# Side-chain changes in a minibinder against an HPt domain-containing protein

The surface that the binder covers is mostly helical. It combines leucine, methionine, valine and aromatic side chains with polar groups and several lysines and arginines. It belongs to an HPt domain-containing protein from Erysipelotrichales, and the sequence used here may be a single domain of that protein.

Target sequence: MMNVKECYEMFGGNYEEIMRLLMTEARVIKYLLKFRKDTCMQELTKALKEERYEDAFRYAHTLKGVSTNLMMERLVVSSCELTEALRHNETDVEDLYNNVKEDYDLIIEAIRCLEEE

Starting binder, 65 residues: MPSTRDQAREAAARLAAKIEALGPDSPDATILRWAREETLDIIASDATQEQLENVLEFARGVLNN

In silico complex, binder last:
């Protein structure tokens, strides 16, 4: 059985800060579920696969913005690195993308474990 | 002197303006829409002063990022 604190520990987030801002686990869960339903990561993957690098930049920048405001600190770092590479027109970004995917997948797995309660 | 609830209304208006400036299909508007929804929900409720202050801080954080 996983609670919100354990979810944030699993995916490398700042539980204390998100709880300070949102005050209740119910509100944190609401935004975690919104994050899970959002298609930004899928669109980033598709954009890179189709070599649409301007779109990939926008999606990576969005992941950075969302993760920053939800205190998902690992994803903030990896999405920032990918965003900056794409901002500078680097296209050999597979390792940076894989870091984003790893951090994203941890969040999705944590949310899955939270919901199975 | 604006109340915390009035300040939260102003923050929600600023969130709406940024969403409009970005366009409805912009992925960058995602966190702005989430913050605006939360702010409006708290404003409409019997929120405590602490709830109003915290949602205002959240909205302002989103506006400043």
């Amino acid at each position: 059985m996983m609670n919100v604190k354990e979810c944030y520990e699993m995916f490398g987030g700042n539980y204390e800060e998100i709880m300070r801002l949102l005050m209740t686990e119910a509100r944190v869960i609401k935004y975690l579920l919104k994050f899970r339903k959002d298609t930004c990561m899928q669109e980033l993957t598709k954009a890179l696969k189709e070599e649409r690098y301007e779109d990939a930049f926008r999606y990576a920048h969005t992941l950075k913005g969302v993760s920053t405001n939800l205190m998902m600190e690992r994803l903030v770092v990896s999405s920032c690195e990918l965003t900056e590479a794409l901002r500078h027109n680097e296209t050999d970004v597979e390792d940076l993308y894989n870091n984003v995917k790893e951090d994203y997948d941890l969040i999705i797995e944590a949310i899955r474990c939270l919901e199975e309660e | 002197m604006p109340s915390t609830r009035d300040q939260a209304r102003e923050a929600a208006a600023r969130l709406a303006a940024k969403i409009e400036a970005l366009g409805p299909d912009s992925p960058d508007a995602t966190i702005l829409r989430w913050a605006r929804e939360e702010t409006l929900d708290i404003i409409a409720s019997d929120a405590t002063q602490e709830q109003l202050e915290n949602v205002l801080e959240f909205a302002r954080g989103v506006l400043n990022n």

The binder meets the target mainly through its second and third helices. In helix 2, Pro27 and Asp28 lie near target Thr62, Ile31 meets target Asn69, and Trp34, Glu37 and Glu38 face the stretch around target Tyr31 and Lys34. Helix 3 covers target Arg20 to Met23.

All structures are computed rather than measured, as is each verdict on whether a change strengthens, weakens or maintains binding. Each round makes one change to the reference, the best design so far, which is initially the starting binder.

## 1. M1P

M1P leaves predicted affinity essentially unchanged. The binder's first residue lies in a loop and has no lasting contact with the target as either methionine or proline. The starting binder remains the reference.

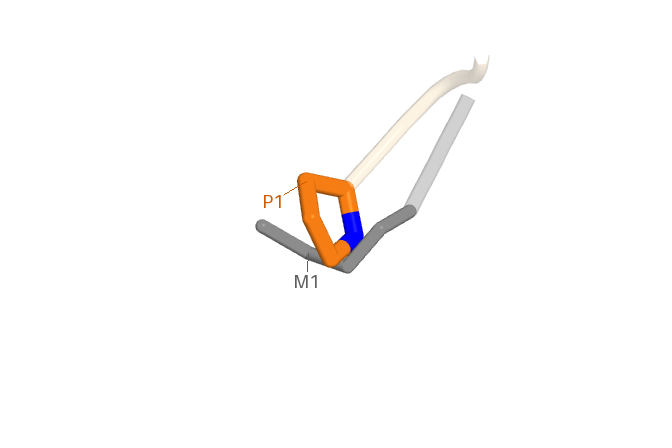
The M1P site, with the old side chain gray and the new one orange; target residues, blue in close-ups, are too distant to be drawn here. In every panel, a dashed line is a polar contact in that particular model; the text counts only contacts that most of the models share.

## 2. T30S

With T30S, in helix 2, predicted affinity stays about level. Binder Thr30 only grazes target Asp38 and Val66, whereas serine forms a hydrogen bond with Asp38. Meanwhile, binder Pro27 loses its hold on target Thr62, and binder Asp28 its hydrogen bond to target His61. Gain and loss may cancel, and the change is not kept.

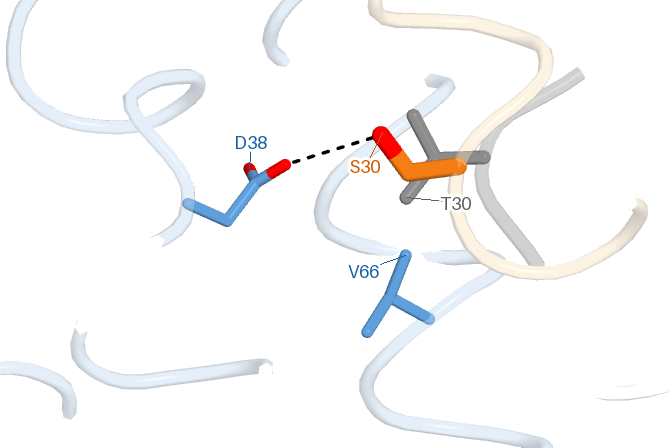
T30S beside target Asp38 and Val66.

## 3. T30N

T30N likewise makes little difference to predicted affinity. Asparagine also hydrogen-bonds to target Asp38, and binder Asn65 gains contact with target Thr68, but binder Pro27 and Asp28 give up hydrogen bonds at target His61 and Thr62. A bond to Asp38 thus brings no net benefit in either variant, and Thr30 stays.

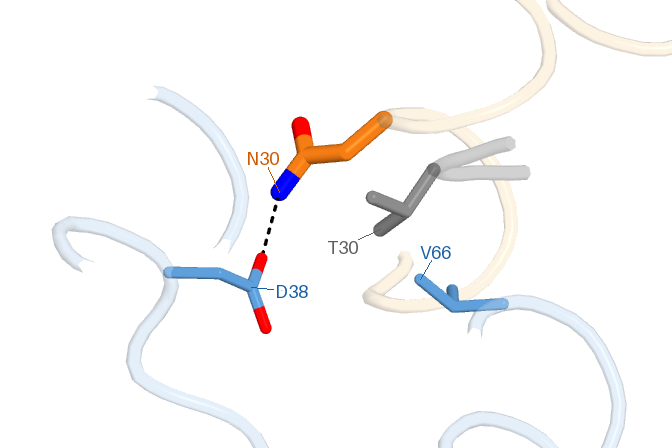
T30N with target Asp38 and Val66.

## 4. W34I

Predicted affinity decreases with W34I. In the reference, this helix 2 tryptophan spreads across target Tyr31, Lys34, Phe35, Asp38 and Val66. The variant cannot be placed reliably on the target, so its contacts are unknown. A short, branched side chain probably cannot cover the same area as the flat indole ring. The binder keeps Trp34.

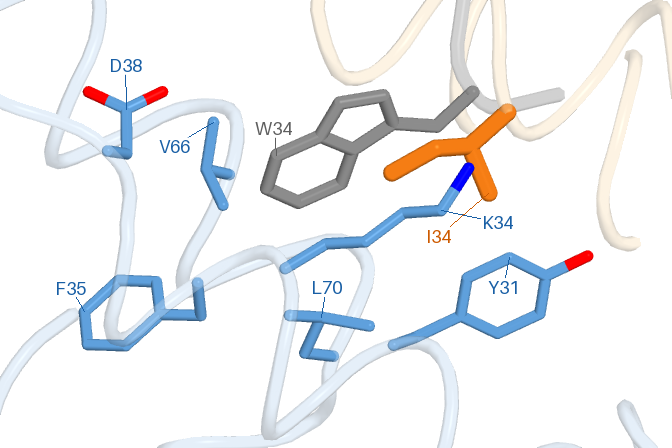
W34I among target Tyr31, Lys34, Phe35, Asp38, Val66 and Leu70.

## 5. E38Y

The E38Y variant is, by the model, about as likely to bind as the reference. Binder Glu38, in helix 2, forms salt bridges with target Arg27 and Lys30 and a hydrogen bond with target Tyr31. With tyrosine the binder shifts, and the ring lies against target Leu21, Leu22, Tyr31, Asn69 and Leu70. This largely nonpolar contact may compensate for the lost charge pairs. The reference is unchanged.

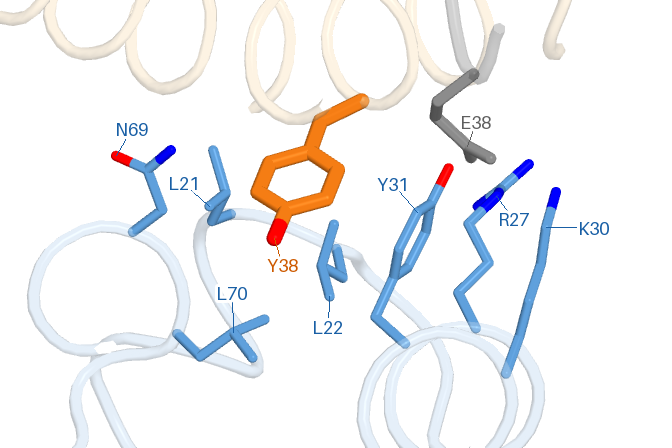
E38Y with target Leu21, Leu22, Arg27, Lys30, Tyr31, Asn69 and Leu70.

## 6. E50M

E50M has no appreciable effect on predicted affinity. Glutamate and methionine at this helix 3 position both rest against target Met23, and binder Pro27 gains contact with target Arg58. The more hydrophobic side chain apparently adds little here and is not carried forward.

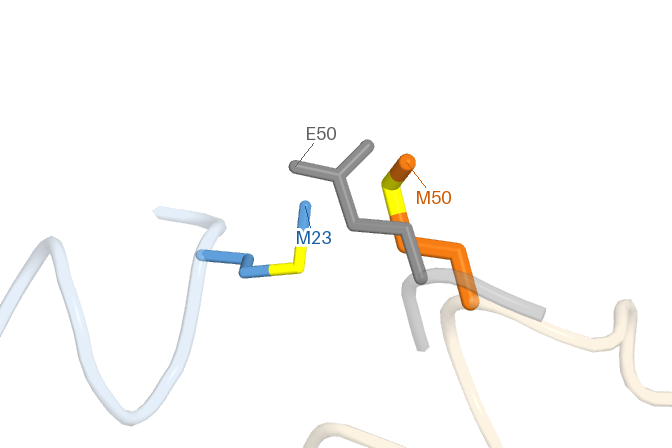
E50M next to target Met23.

## 7. F58V

Predicted affinity increases with F58V. Binder Phe58, in helix 3, touches target Leu22, while the smaller valine reaches target Met23 and Arg27 as well, because the binder settles differently. In helix 2, Thr30 now meets target Val66, Ile31 meets target Tyr31 and Pro27 meets target His61, although Pro27 and Asp28 lose some earlier contacts.

The bulky ring may have prevented this seating, which would explain how a smaller residue comes to touch more of the target. The F58V design becomes the reference.

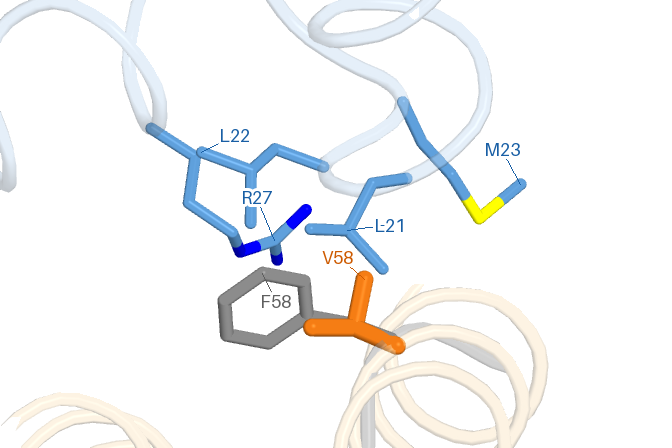
F58V near target Leu21, Leu22, Met23 and Arg27, with the old binder superimposed on the new pose.

## 8. W34Q

W34Q makes the design far less likely to bind, by the model. In the new seating, binder Trp34 still covers target Tyr31, Lys34, Phe35 and Val66. The glutamine variant yields no trustworthy arrangement of the complex, but a flexible polar amide is presumably a poor match for this largely nonpolar patch. The change is discarded.

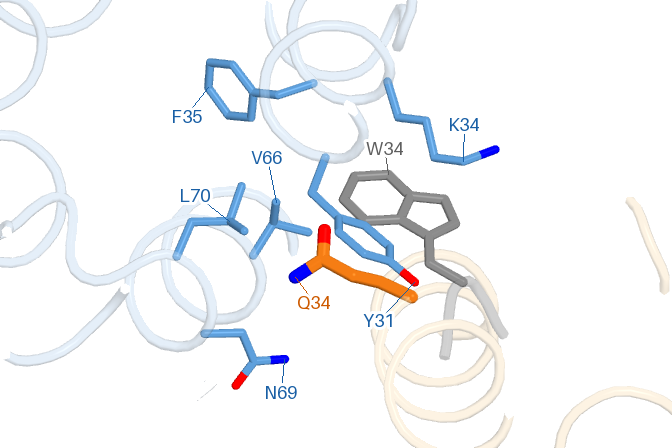
W34Q with target Tyr31, Lys34, Phe35, Val66, Asn69 and Leu70.

## 9. Q51E

Predicted affinity holds steady with Q51E. Binder Gln51, in helix 3, touches target Met23 in the starting design but has no persistent partner in the current reference. Glutamate finds none either, so the added charge seems to go unused. Gln51 is retained.

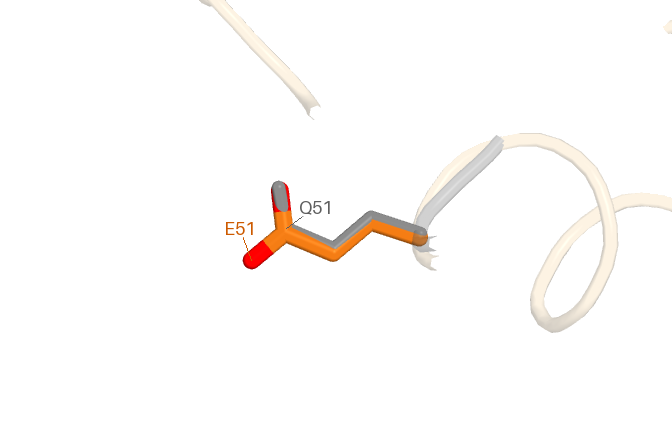
Q51E, with the old binder superimposed on the new pose and no target residue near enough to draw.

## 10. I31F

With I31F, predicted affinity is much higher. Binder Ile31, in helix 2, contacts target Tyr31 and Asn69, and phenylalanine keeps these while extending to target Leu21 and Leu70. Nearby, binder Trp34 gains contact with target Asp38 and binder Glu38 settles against target Lys30, though binder Ala35 loses a backbone hydrogen bond to target Tyr31.

The ring probably fills a hydrophobic space that isoleucine only partly occupies. It is much the same patch that the tyrosine reaches in round 5, now covered without giving up Glu38. This design, carrying F58V and I31F, becomes the reference.

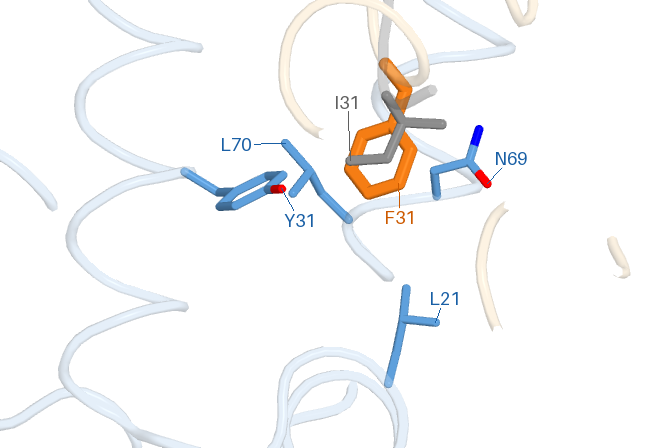
I31F among target Leu21, Tyr31, Asn69 and Leu70.

## 11. N54E

N54E increases predicted affinity. Binder Asn54, in helix 3, lies against target Met23. Glutamate preserves that contact and adds a salt bridge to target Arg27, which already pairs with binder Glu38. No other contact changes, so the new charge pair is the likely source of the gain. N54E joins F58V and I31F in the reference.

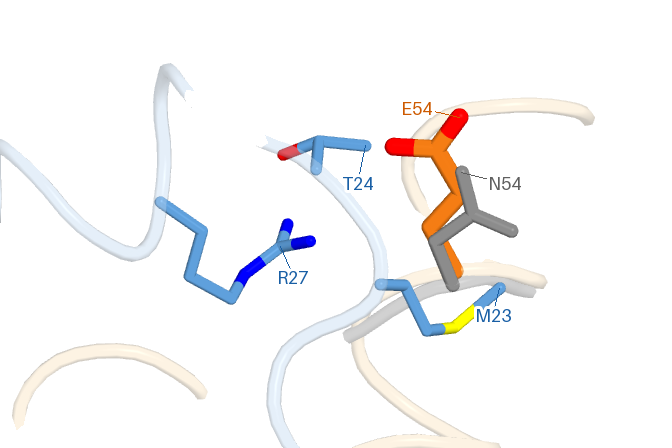
N54E with target Met23, Thr24 and Arg27.

## 12. E38H

Predicted affinity decreases sharply with E38H. Histidine still touches target Arg27 and Lys30 and hydrogen-bonds to Arg27, but the glutamate's salt bridges disappear, along with its contact and hydrogen bond with target Tyr31. A mostly neutral ring seems unable to replace a carboxylate here, and it finds none of the alternative contacts seen with tyrosine. Binder Glu38 stays.

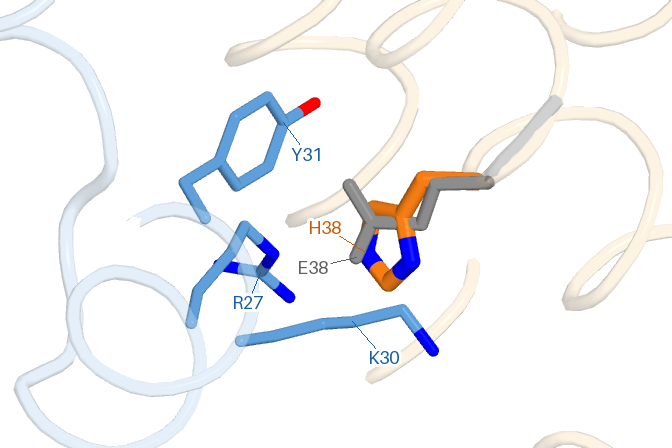
E38H beside target Arg27, Lys30 and Tyr31.

## 13. W34F

W34F roughly preserves predicted affinity. Phenylalanine retains the tryptophan's contacts with target Tyr31, Lys34, Phe35 and Val66, losing only Asp38, while binder Asp25 gains contact with target Arg58. This suggests that the position needs a broad aromatic face more than the indole itself. With no clear gain, the reference keeps Trp34.

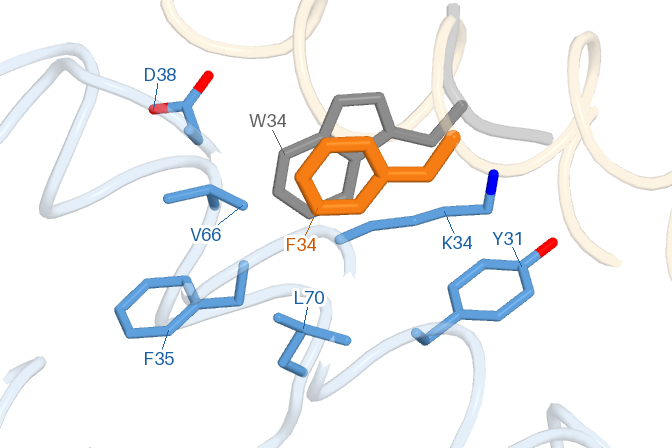
W34F among target Tyr31, Lys34, Phe35, Asp38, Val66 and Leu70.

## 14. E38R

By the model, the E38R variant is much less likely to bind. Its position on the target is too uncertain for contacts to be read. The change puts a positive charge where binder Glu38 pairs with target Arg27 and Lys30, so attraction plausibly turns into repulsion. The reference stands.

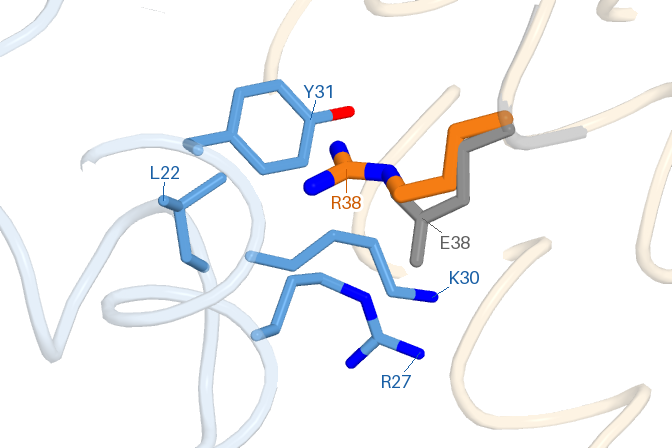
E38R near target Leu22, Arg27, Lys30 and Tyr31, with the variant superimposed on the earlier design's pose.

## 15. W34N

W34N gives a far lower predicted affinity. Asparagine touches target Tyr31 and Lys34 but no longer reaches Phe35, Asp38 or Val66. Binder Thr30 also leaves target Val66, and binder Glu38 loses its salt bridge to target Lys30, although binder Ala35 regains its backbone hydrogen bond to target Tyr31. The aromatic ring may therefore help to seat its neighbours too. The change is not kept.

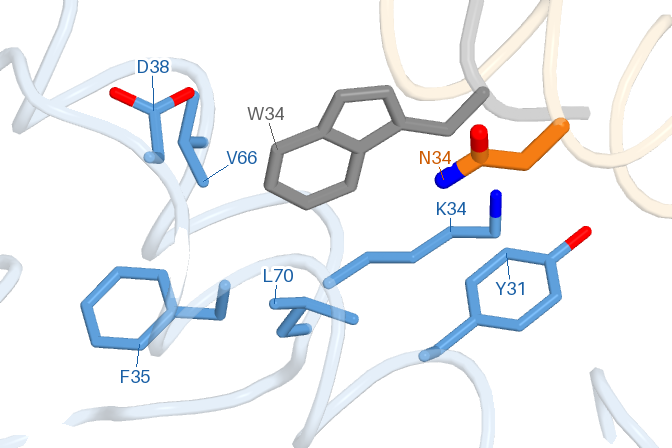
W34N with target Tyr31, Lys34, Phe35, Asp38, Val66 and Leu70.

## 16. E54A

A large decrease in predicted affinity follows E54A. Binder Glu54 rests on target Met23 and pairs with target Arg27, whereas alanine scarcely reaches either. Charge and side-chain surface are removed together, so this round alone cannot separate their contributions. Glu54 is retained.

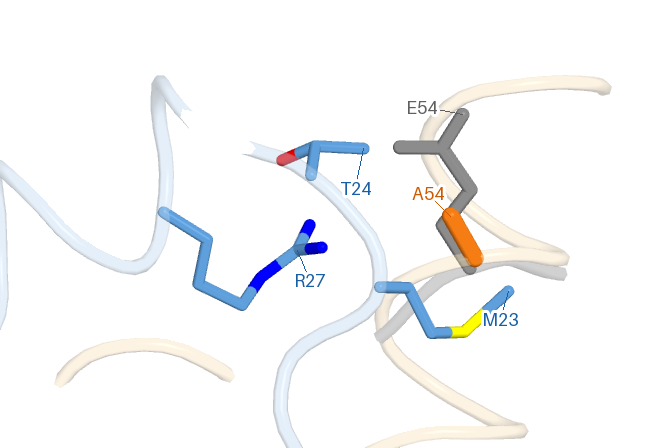
E54A beside target Met23, Thr24 and Arg27.

## 17. W34I

W34I, now made in the current reference, lowers predicted affinity greatly. This time the contacts can be read: isoleucine meets target Lys30, Tyr31 and Lys34 but misses Phe35, Asp38 and Val66. The backbone bond from binder Ala35 returns, yet binder Thr30 loses target Val66, binder Glu37 its salt bridge to target Lys34, and binder Glu38 its close fit against target Lys30. Hydrophobicity alone appears insufficient, and Trp34 stays.

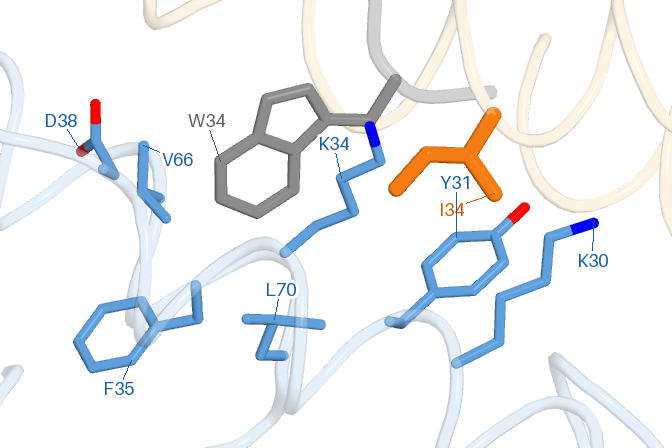
W34I among target Lys30, Tyr31, Lys34, Phe35, Asp38, Val66 and Leu70.

## 18. E54L

Predicted affinity is lower with E54L. Leucine maintains the contact with target Met23 but cannot form the salt bridge to target Arg27, much like the original asparagine. The loss is milder than with alanine, which suggests that both covering Met23 and pairing with Arg27 contribute. The reference keeps Glu54.

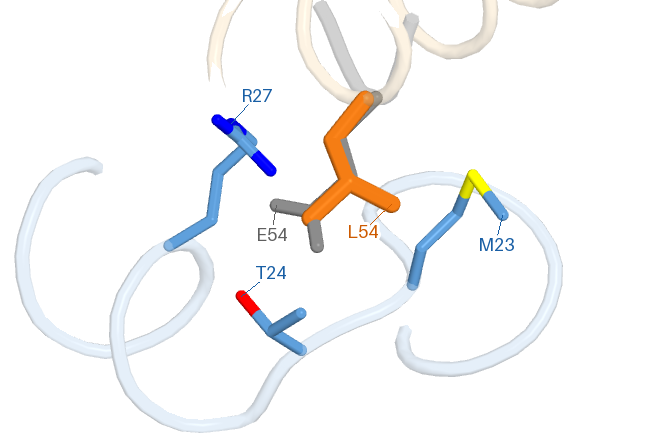
E54L with target Met23, Thr24 and Arg27.

## 19. E38S

With E38S, predicted affinity decreases steeply. Serine makes only a backbone hydrogen bond to target Tyr31, and the glutamate's interactions with target Arg27 and Lys30 are gone. It lacks the charge and is probably too small to compensate through nonpolar contact. The change is set aside.

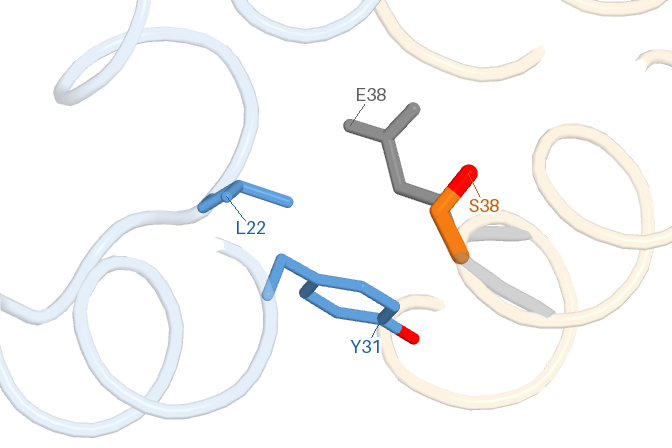
E38S near target Leu22 and Tyr31, with the old binder superimposed on the new pose.

## The resulting design and what the target asks of a binder

The best design overall is the reference established in round 11, which carries I31F, N54E and F58V. Its predicted affinity is far higher than that of the starting binder, and its interface is modelled with confidence.

Final binder: MPSTRDQAREAAARLAAKIEALGPDSPDATFLRWAREETLDIIASDATQEQLEEVLEVARGVLNN

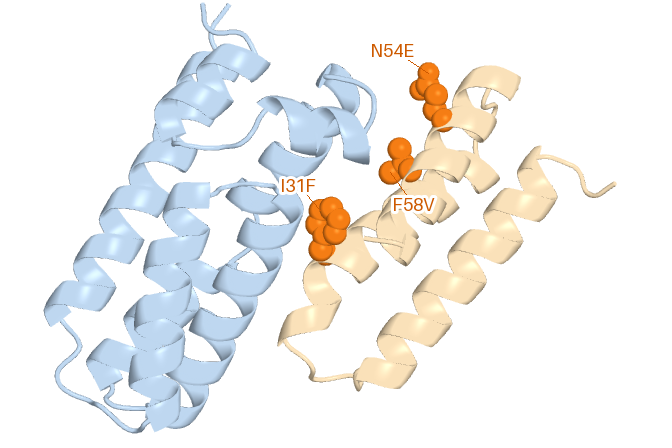
The whole final complex, with the target pale blue, the binder pale orange and the side chains that differ from the start as orange spheres.

The predictions favor aromatic side chains on binder helix 2, gathered around target Tyr31. Phenylalanine at position 31 reaches target Leu21 and Leu70 and gives the largest single gain. Position 34 calls for tryptophan or phenylalanine, whose rings extend to target Phe35 and Val66. Isoleucine, glutamine and asparagine there all lower predicted affinity.

Beside this core, the predictions favor glutamates facing the target's basic residues: binder Glu38 with target Arg27 and Lys30, and binder Glu54 with target Arg27 while also covering Met23. They disfavor histidine, serine and arginine at position 38, and leucine and especially alanine at 54. Tyrosine at 38 is tolerated in the starting binder, in a shifted pose, but is untested alongside Phe31, which uses much the same patch.

At binder position 58, compact valine is preferred to phenylalanine against target Leu22, Met23 and Arg27. The changes tried at binder positions 1, 30, 50 and 51 make little difference. The modelled interface thus depends chiefly on aromatic rings at 31 and 34, negative charges at 38 and 54, and a small hydrophobic side chain at 58.